# Nanobody variants against an archaeal thioredoxin

The target is a thiol-disulfide isomerase or thioredoxin from Natronoarchaeaceae, or possibly one domain of it.

Target sequence: MTVTLKDFYADWCGPCKTQDPILEEIEEEWEDRFDLEKVNVDEQQDIANEYQVRSLPTLIVENEDGIVERFVGVTQREDIEDALESAGA

Starting nanobody, numbered sequentially along the chain: QVQLVESGGGLVQAGGSLRLSCAASESTFSNYAIGWFRQAPGPEREFVATIRGGDGTTYYRNSVKGRFTISRDNAKNTVYLQMNNMKPEDTAVYYCAADRDGIALLPLGYDYWGQGTQVTVSS

Predicted complex (target, then binder):
């Protein structure tokens, strides 16, 4: 399974900056077990609309079968890791 | 149902100021997140500023930070956008929008929209 974590953010979003170091730690420790895709909603509004993103930060864990988990707001490492495992990472 | 009425748009010279108002018909307005969006020619509405319900946390598009100020007068059920040091690139139709859950930041999160007010900044 190809597992992707989409991180929807904006440069003006303070809580998004709180989320960043959490994602960096996971990416470093999990290595190539999943792909991290950062989506700047001001530059890629069509993708944010496609995933029905309404607030920030929003994390979406998905695999080839579709969306596995959606988190709105700053999300702790444990919850993100559980979703990545559920998606097959 | 929430009815939103924008006012305060118009023509202003570069460097000038305008204040937009967004008046709501509903007394629970203080719990709503109120956002200002703008649309220049083209299909997309651009985020300008939001004030959350409850704690009143504000967010600003970086290009307007320091020039624009969003504020709320709950006694009047009105949100204001004070626009200072205006530039030609601020020219757009400005919309206010409301989210009664108090948390929206992006257009799809807002259920109620005003009709828009034109702001034109001449050089």
């Amino acid at each position: 399974m190809t597992v992707t974590l989409k991180d929807f953010y904006a440069d003006w979003c303070g809580p998004c900056k709180t989320q960043d170091p959490i994602l960096e730690e996971i990416e470093e420790e999990w290595e190539d077990r999943f792909d991290l895709e950062k989506v700047n909603v001001d530059e890629q509004q069509d993708i944010a609309n496609e995933y029905q993103v309404r607030s920030l930060p929003t994390l979406i864990v998905e695999n080839e079968d579709g969306i596995v988990e959606r988190f709105v707001g700053v999300t702790q490492r444990e919850d993100i890791e559980d979703a990545l495992e559920s998606a097959g990472a | 149902q929430v009815q939103l009425v924008e006012s305060g748009g118009g023509l202003v010279q570069a460097g000038g100021s305008l204040r937009l108002s967004c008046a709501a018909s509903e007394s629970t307005f203080s719990n709503y997140a109120i956002g200002w969006f703008r649309q220049a020619p083209g299909p997309e509405r651009e985020f300008v500023a939001t004030i959350r319900g409850g704690d009143g946390t504000t967010y600003y598009r970086n290009s307007v930070k320091g020039r624009f100020t969003i504020s709320r007068d709950n006694a009047k059920n009105t949100v204001y956008l004070q626009m200072n040091n205006m530039k030609p690139e601020d020219t757009a139709v400005y919309y206010c929008a409301a989210d009664r859950d108090g948390i929206a930041l992006l257009p799809l999160g807002y259920d109620y929209w005003g009709q828009g007010t034109q702001v034109t900044v001449s050089s």

All structures and effects described here come from computer predictions, evaluated where the two proteins meet, and none was measured.

## Variant 1: Y59F and L108V

Changing the nanobody's Y59 in CDR2 to phenylalanine and L108 in CDR3 to valine improved predicted binding over the starting design. F59 kept the tyrosine's packing against target W12 and P15, suggesting that the hydroxyl was dispensable.

L108 had rested against target N49 and Q52, with a backbone hydrogen bond to target R54. The shorter valine lost N49 and that bond, and packed against Q52 and R54 instead. Meanwhile, the nanobody's D99 and D101 formed salt bridges with R54, and G109 gained a backbone hydrogen bond to it. Better pairing of this arginine's positive charge may explain the gain, though neither change can be credited alone. This variant became the parent, the design on which further changes were made.

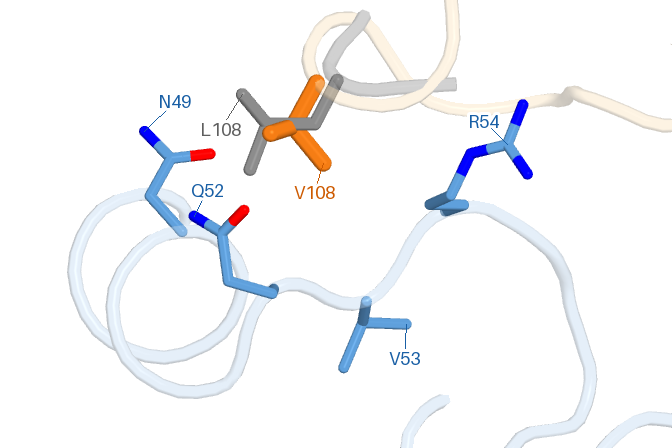
L108V beside target N49, Q52, V53 and R54, with the old side chain in gray, the new one in orange and target residues in blue. Dashes in these pictures mark polar contacts in a single prediction; some don't hold up in repeat predictions, and the text doesn't count them.

## Variant 2: F59P and L106Y

The predicted effect of F59P with L106Y was strongly negative, and the nanobody could no longer be placed reliably on the target. In the parent, L106 in CDR3 nestled among target W12, V41, V53, R54 and L56, its backbone hydrogen-bonded to that of R54. A bulky, polar-tipped tyrosine may fit poorly in this largely hydrophobic spot, while proline removed the ring that had covered W12 and P15.

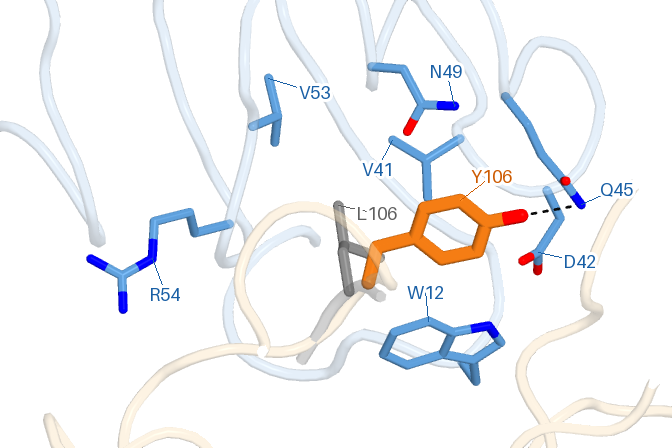
L106Y among target W12, V41, D42, Q45, N49, V53 and R54.

## Variant 3: R52S and L105P

R52S in CDR2 and L105P in CDR3 were together predicted to be very damaging, leaving the binding mode uncertain. The parent's R52 had hydrogen-bonded to target S55. L105 had packed against target W12 and L56 and shared a backbone hydrogen bond with R54. Proline lacks leucine's reach and restricts the backbone, so it could have disturbed both roles.

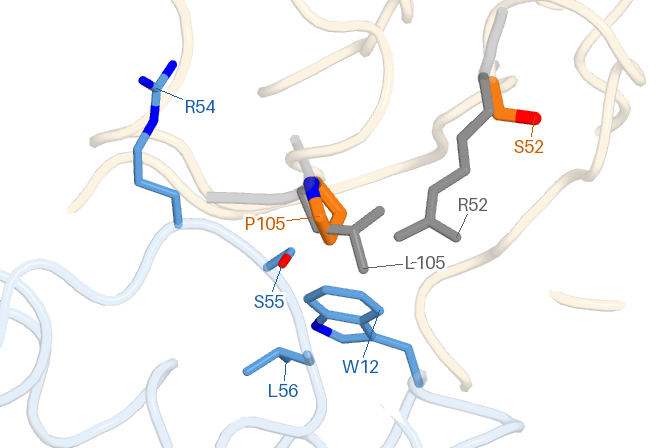
L105P and R52S near target W12, R54, S55 and L56.

## Variant 4: R52I and A104L

With R52I and A104L, the nanobody was predicted to bind far more weakly, and no convincing complex emerged. Isoleucine could not supply the arginine's side-chain hydrogen bond to target S55. A104 in CDR3 had only grazed target R54 and S55, but light contact need not mean spare room, and leucine may have crowded the loop.

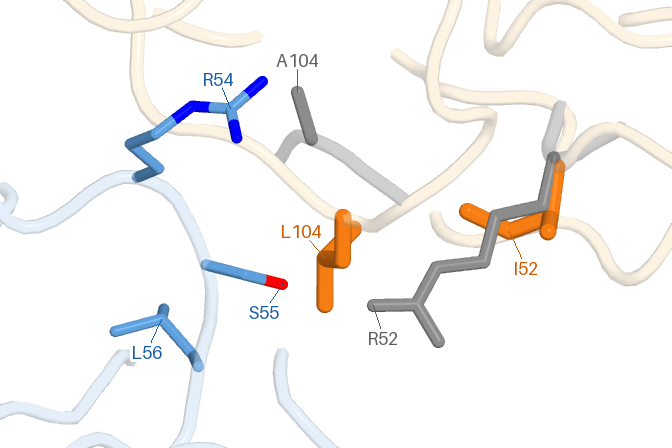
A104L and R52I laid onto the earlier design's pose, near target R54, S55 and L56.

## Variant 5: D99E and I103Q

The CDR3 pair D99E and I103Q was inferior to the parent by the score. E99 still formed a salt bridge with target R54, and Q103 retained the backbone hydrogen bond to target S55. However, the nanobody's unchanged D101 lost its bridge to R54. The longer glutamate may have upset the arrangement around the arginine, although the polar glutamine could also have contributed.

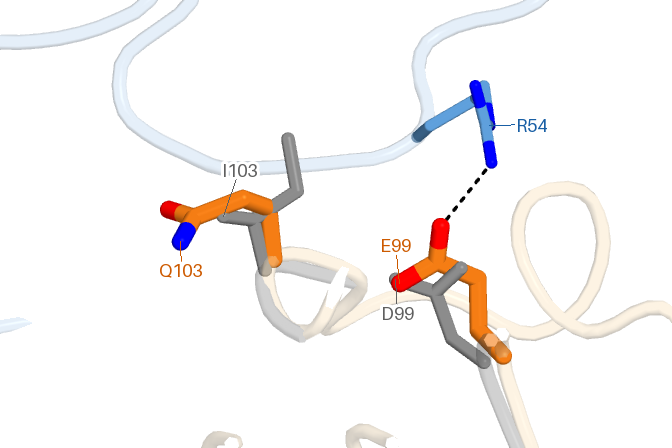
I103Q and D99E with target R54.

## Variant 6: D99G and L106I

Predicted binding was sharply reduced by D99G and L106I, with no dependable placement on the target. Glycine removed a carboxylate that had paired with target R54. Isoleucine is as hydrophobic as leucine but branches closer to the backbone, and may have been the wrong shape for the patch around target V41, V53 and L56.

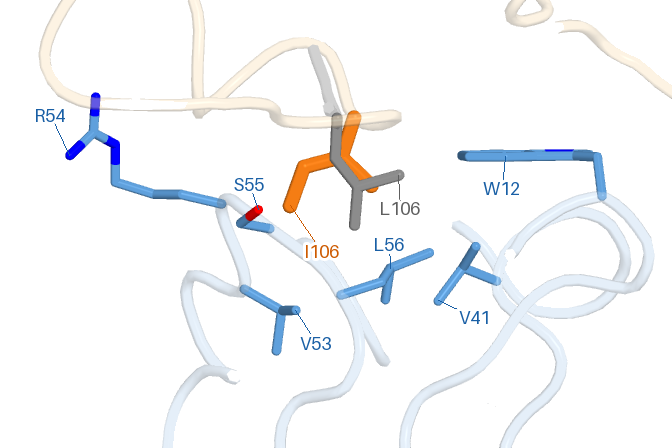
L106I laid onto the earlier design's pose, among target W12, V41, V53, R54, S55 and L56.

## Variant 7: L105Y and G109E

Combining L105Y with G109E had a large negative predicted effect and left the complex poorly defined. Tyrosine may have been too big for leucine's place against target W12 and L56. G109 in CDR3 had bonded to target R54 through its backbone. Glutamate might seem a natural partner for arginine, but it adds bulk and limits the backbone shapes open to glycine.

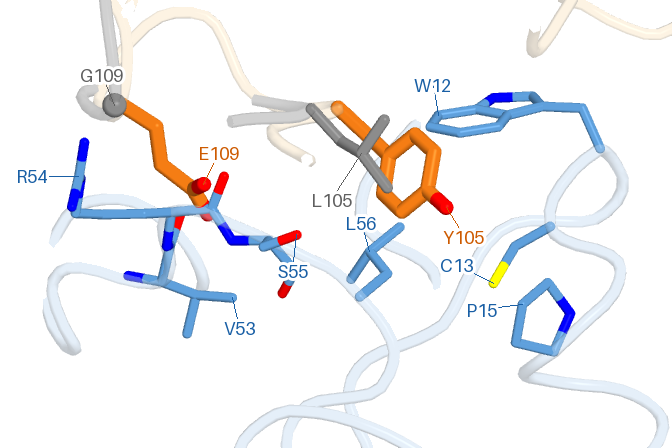
L105Y and G109E laid onto the earlier design's pose, near target W12, P15, R54 and L56.

## Variant 8: R52L and I103W

The variant carrying R52L and I103W was predicted to bind more tightly than the parent. W103 preserved isoleucine's backbone hydrogen bond to target S55 and added packing against target R54, S55 and V72. Tryptophan's broad ring can cover both a valine and the nonpolar stem of an arginine, making it a plausible source of the gain, though it was not tested alone.

The nanobody's L52 made no lasting target contact, so the old hydrogen bond from R52 to S55 was expendable in this setting. L106 also lost its packing against target W12. Both changes were carried forward in the new parent.

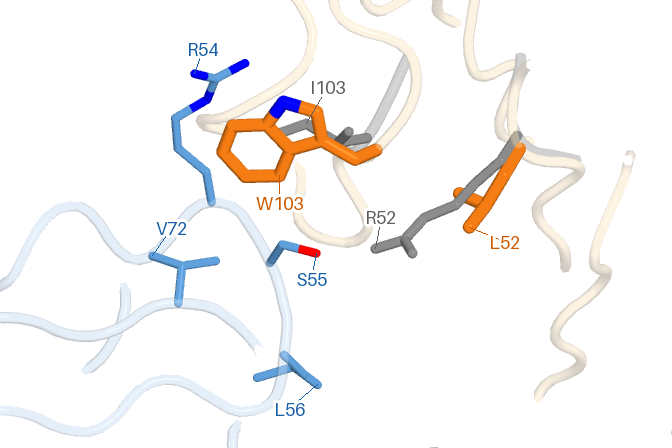
I103W and R52L near target R54, S55, L56 and V72.

## Variant 9: W103L and L105Y

W103L with L105Y was far inferior by the score, and its position on the target was unresolved. Leucine offered less surface than tryptophan for covering target R54, S55 and V72. The earlier parent had docked with isoleucine there, however, so suspicion falls more on tyrosine disrupting L105's fit against target W12 and L56.

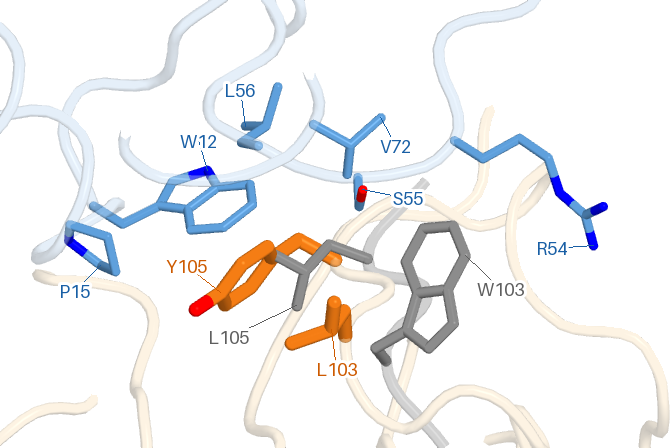
L105Y and W103L near target W12, P15, R54, S55, L56 and V72.

## Variant 10: F59L and V108A

Introducing F59L and V108A greatly reduced predicted binding. Where F59 had packed against target W12 and P15, leucine only brushed W12. Where V108 had packed against target Q52 and R54, alanine made just glancing contact with V53 and R54. Both smaller side chains appeared to leave the interface underfilled.

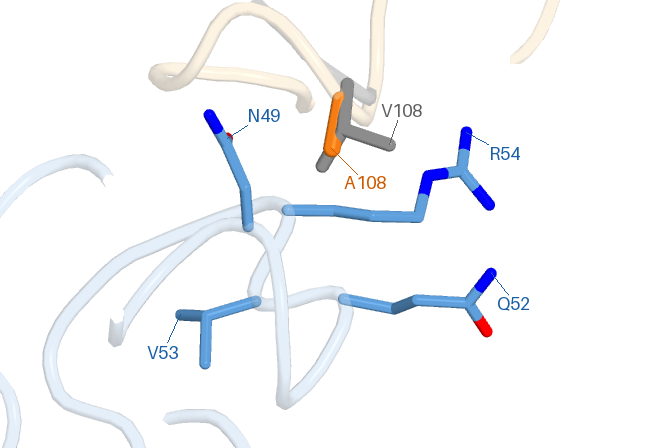
V108A beside target N49, Q52, V53 and R54.

## Variant 11: D99E and L105S

D99E paired with L105S was predicted to be highly damaging, and yielded no trustworthy docked structure. E99 had still reached target R54 in variant 5, which points toward the serine. Small and polar, it would be a poor substitute for leucine against the hydrophobic target residues W12 and L56.

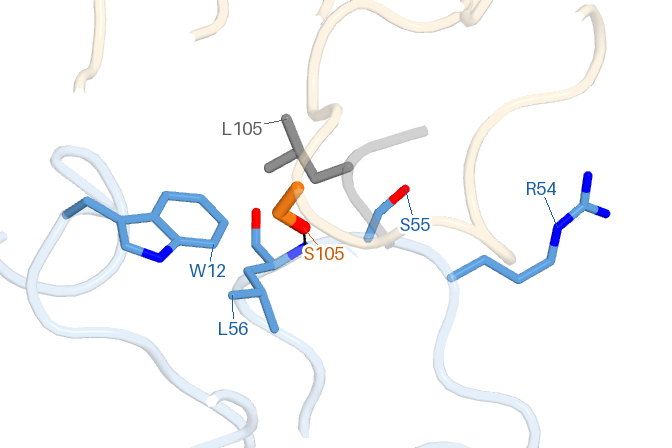
L105S near target W12, R54, S55 and L56.

## Variant 12: F59Y and G109Q

The predicted effect was strongly negative for F59Y with G109Q, whose binding mode could not be established. Tyrosine at 59 had packed against target W12 and P15 in the starting design, so glutamine is the likelier cause. As in variant 7, adding a side chain at 109 may have disturbed the backbone that bonded to target R54.

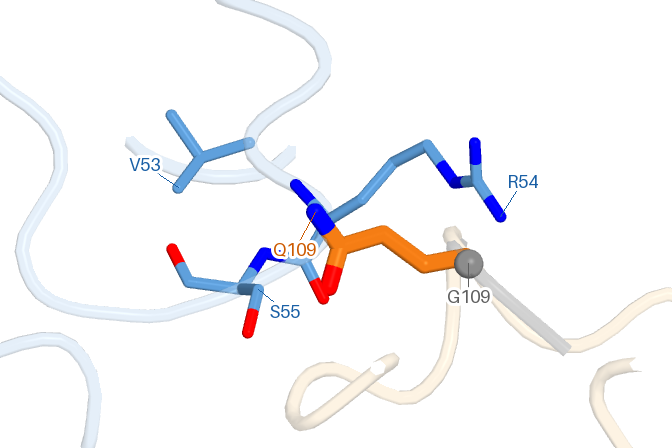
G109Q laid onto the earlier design's pose, near target V53, R54 and S55.

## Variant 13: F59R and D101E

After F59R and D101E, predicted binding was much reduced and the docking became unreliable. Arginine put a flexible, charged side chain where a flat ring had met target W12 and P15. Glutamate kept D101's charge, but its extra length may have spoiled the salt bridge to target R54.

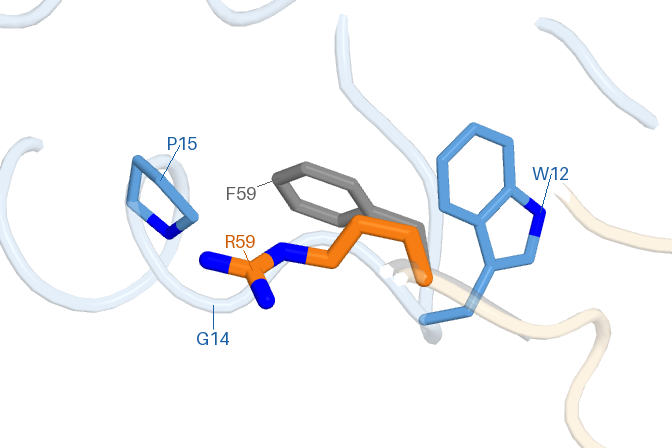
F59R laid onto the earlier design's pose, beside target W12, G14 and P15.

## Variant 14: F59L and L106F

A nanobody with F59L and L106F was predicted to bind much more weakly, without a well-defined complex. Leucine at 59 had already made poor contact with target W12 in variant 10. Phenylalanine at 106 may have been too broad and rigid for leucine's place among target V41, V53, R54 and L56.

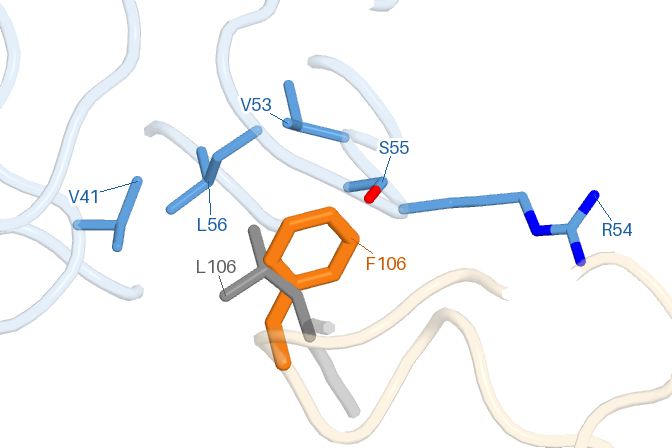
L106F laid onto the earlier design's pose, among target V41, V53, R54, S55 and L56.

## Variant 15: D99G and L105Y

Together, D99G and L105Y scored far below the parent and gave no credible placement. One removed a charged partner for target R54, and the other enlarged the side chain facing target W12 and L56. Each had appeared earlier in a much weaker-scoring pair, so their effects could not be separated.

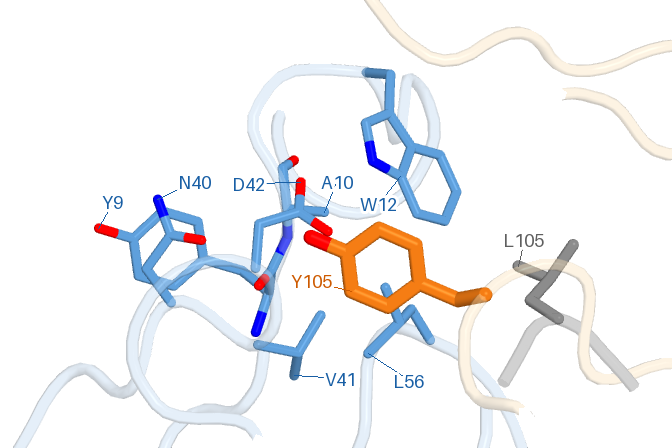
L105Y laid onto the earlier design's pose, near target residues including W12, V41 and L56.

## Variant 16: F59M and A104V

F59M and A104V were predicted to do severe damage, leaving the nanobody's orientation in doubt. Methionine is hydrophobic but lacks a flat face to lay against target W12 and P15. Valine, like leucine before it, may have crowded the spot where A104 lightly met target R54 and S55.

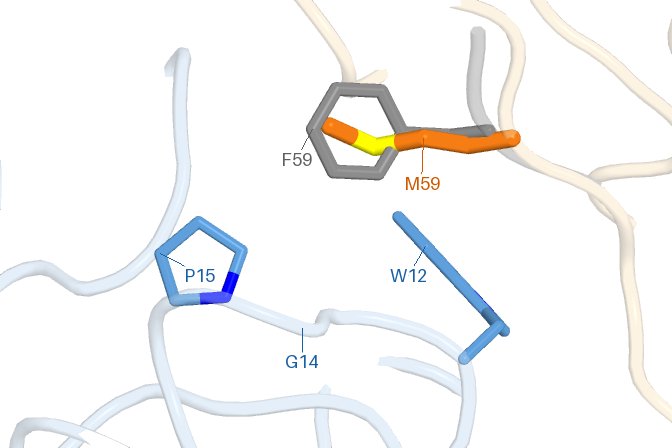
F59M beside target W12, G14 and P15.

## Variant 17: F29I and D55G

The nanobody changes F29I in CDR1 and D55G in CDR2 were predicted to be advantageous. Neither position touched the target consistently before or after, so the contacts do not explain the gain. An indirect effect on loop shape or overall charge is possible. Both changes were kept.

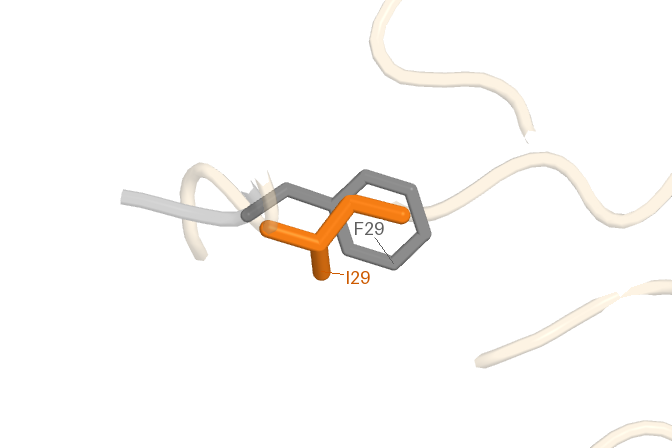
F29I, with no target residue close enough to be drawn.

## The resulting design

Variant 17 was the best overall, carrying F29I, R52L, D55G, Y59F, I103W and L108V. It was far superior to the starting nanobody by the score, and its interface was predicted with confidence.

Final sequence: QVQLVESGGGLVQAGGSLRLSCAASESTISNYAIGWFRQAPGPEREFVATILGGGGTTFYRNSVKGRFTISRDNAKNTVYLQMNNMKPEDTAVYYCAADRDGWALLPVGYDYWGQGTQVTVSS

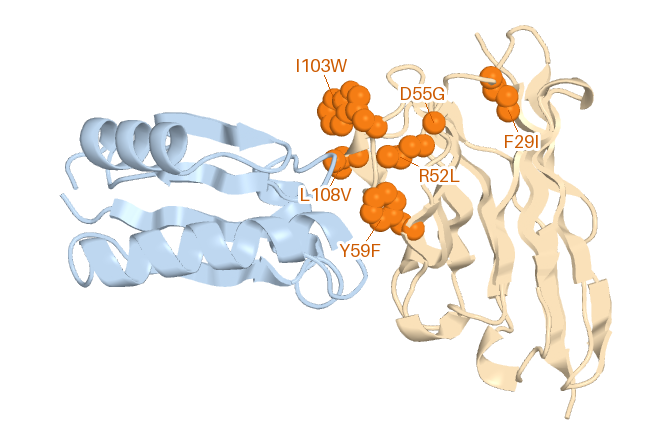
The whole final complex, with the target in pale blue, the nanobody in pale orange and side chains that differ from the start as orange spheres.

## What this target wants from a binder

The predictions favor a CDR3 built around target R54. That means aspartates at nanobody positions 99 and 101 for salt bridges, and backbone hydrogen bonds from L105, L106 and G109. Leucine is the preferred shape at both 105 and 106, covering the hydrophobic surface formed by target W12, V41, V53 and L56. Tryptophan at 103 extends the packing to target S55 and V72, while valine at 108 fits against target Q52 and R54.

Outside CDR3, the predictions favor an aromatic ring at 59 against target W12 and P15. The framework, left unchanged throughout, also contributes: F47 and N62 meet target W12, and E44 and R45 meet target Q45.

The predictions argue against replacing either central leucine, enlarging A104 or G109, shrinking V108, lengthening or removing the aspartates, or giving up the ring at 59. Because changes always came in pairs, these preferences are inferences, best supported at 59, 105 and 106, where several different replacements accompanied large predicted losses.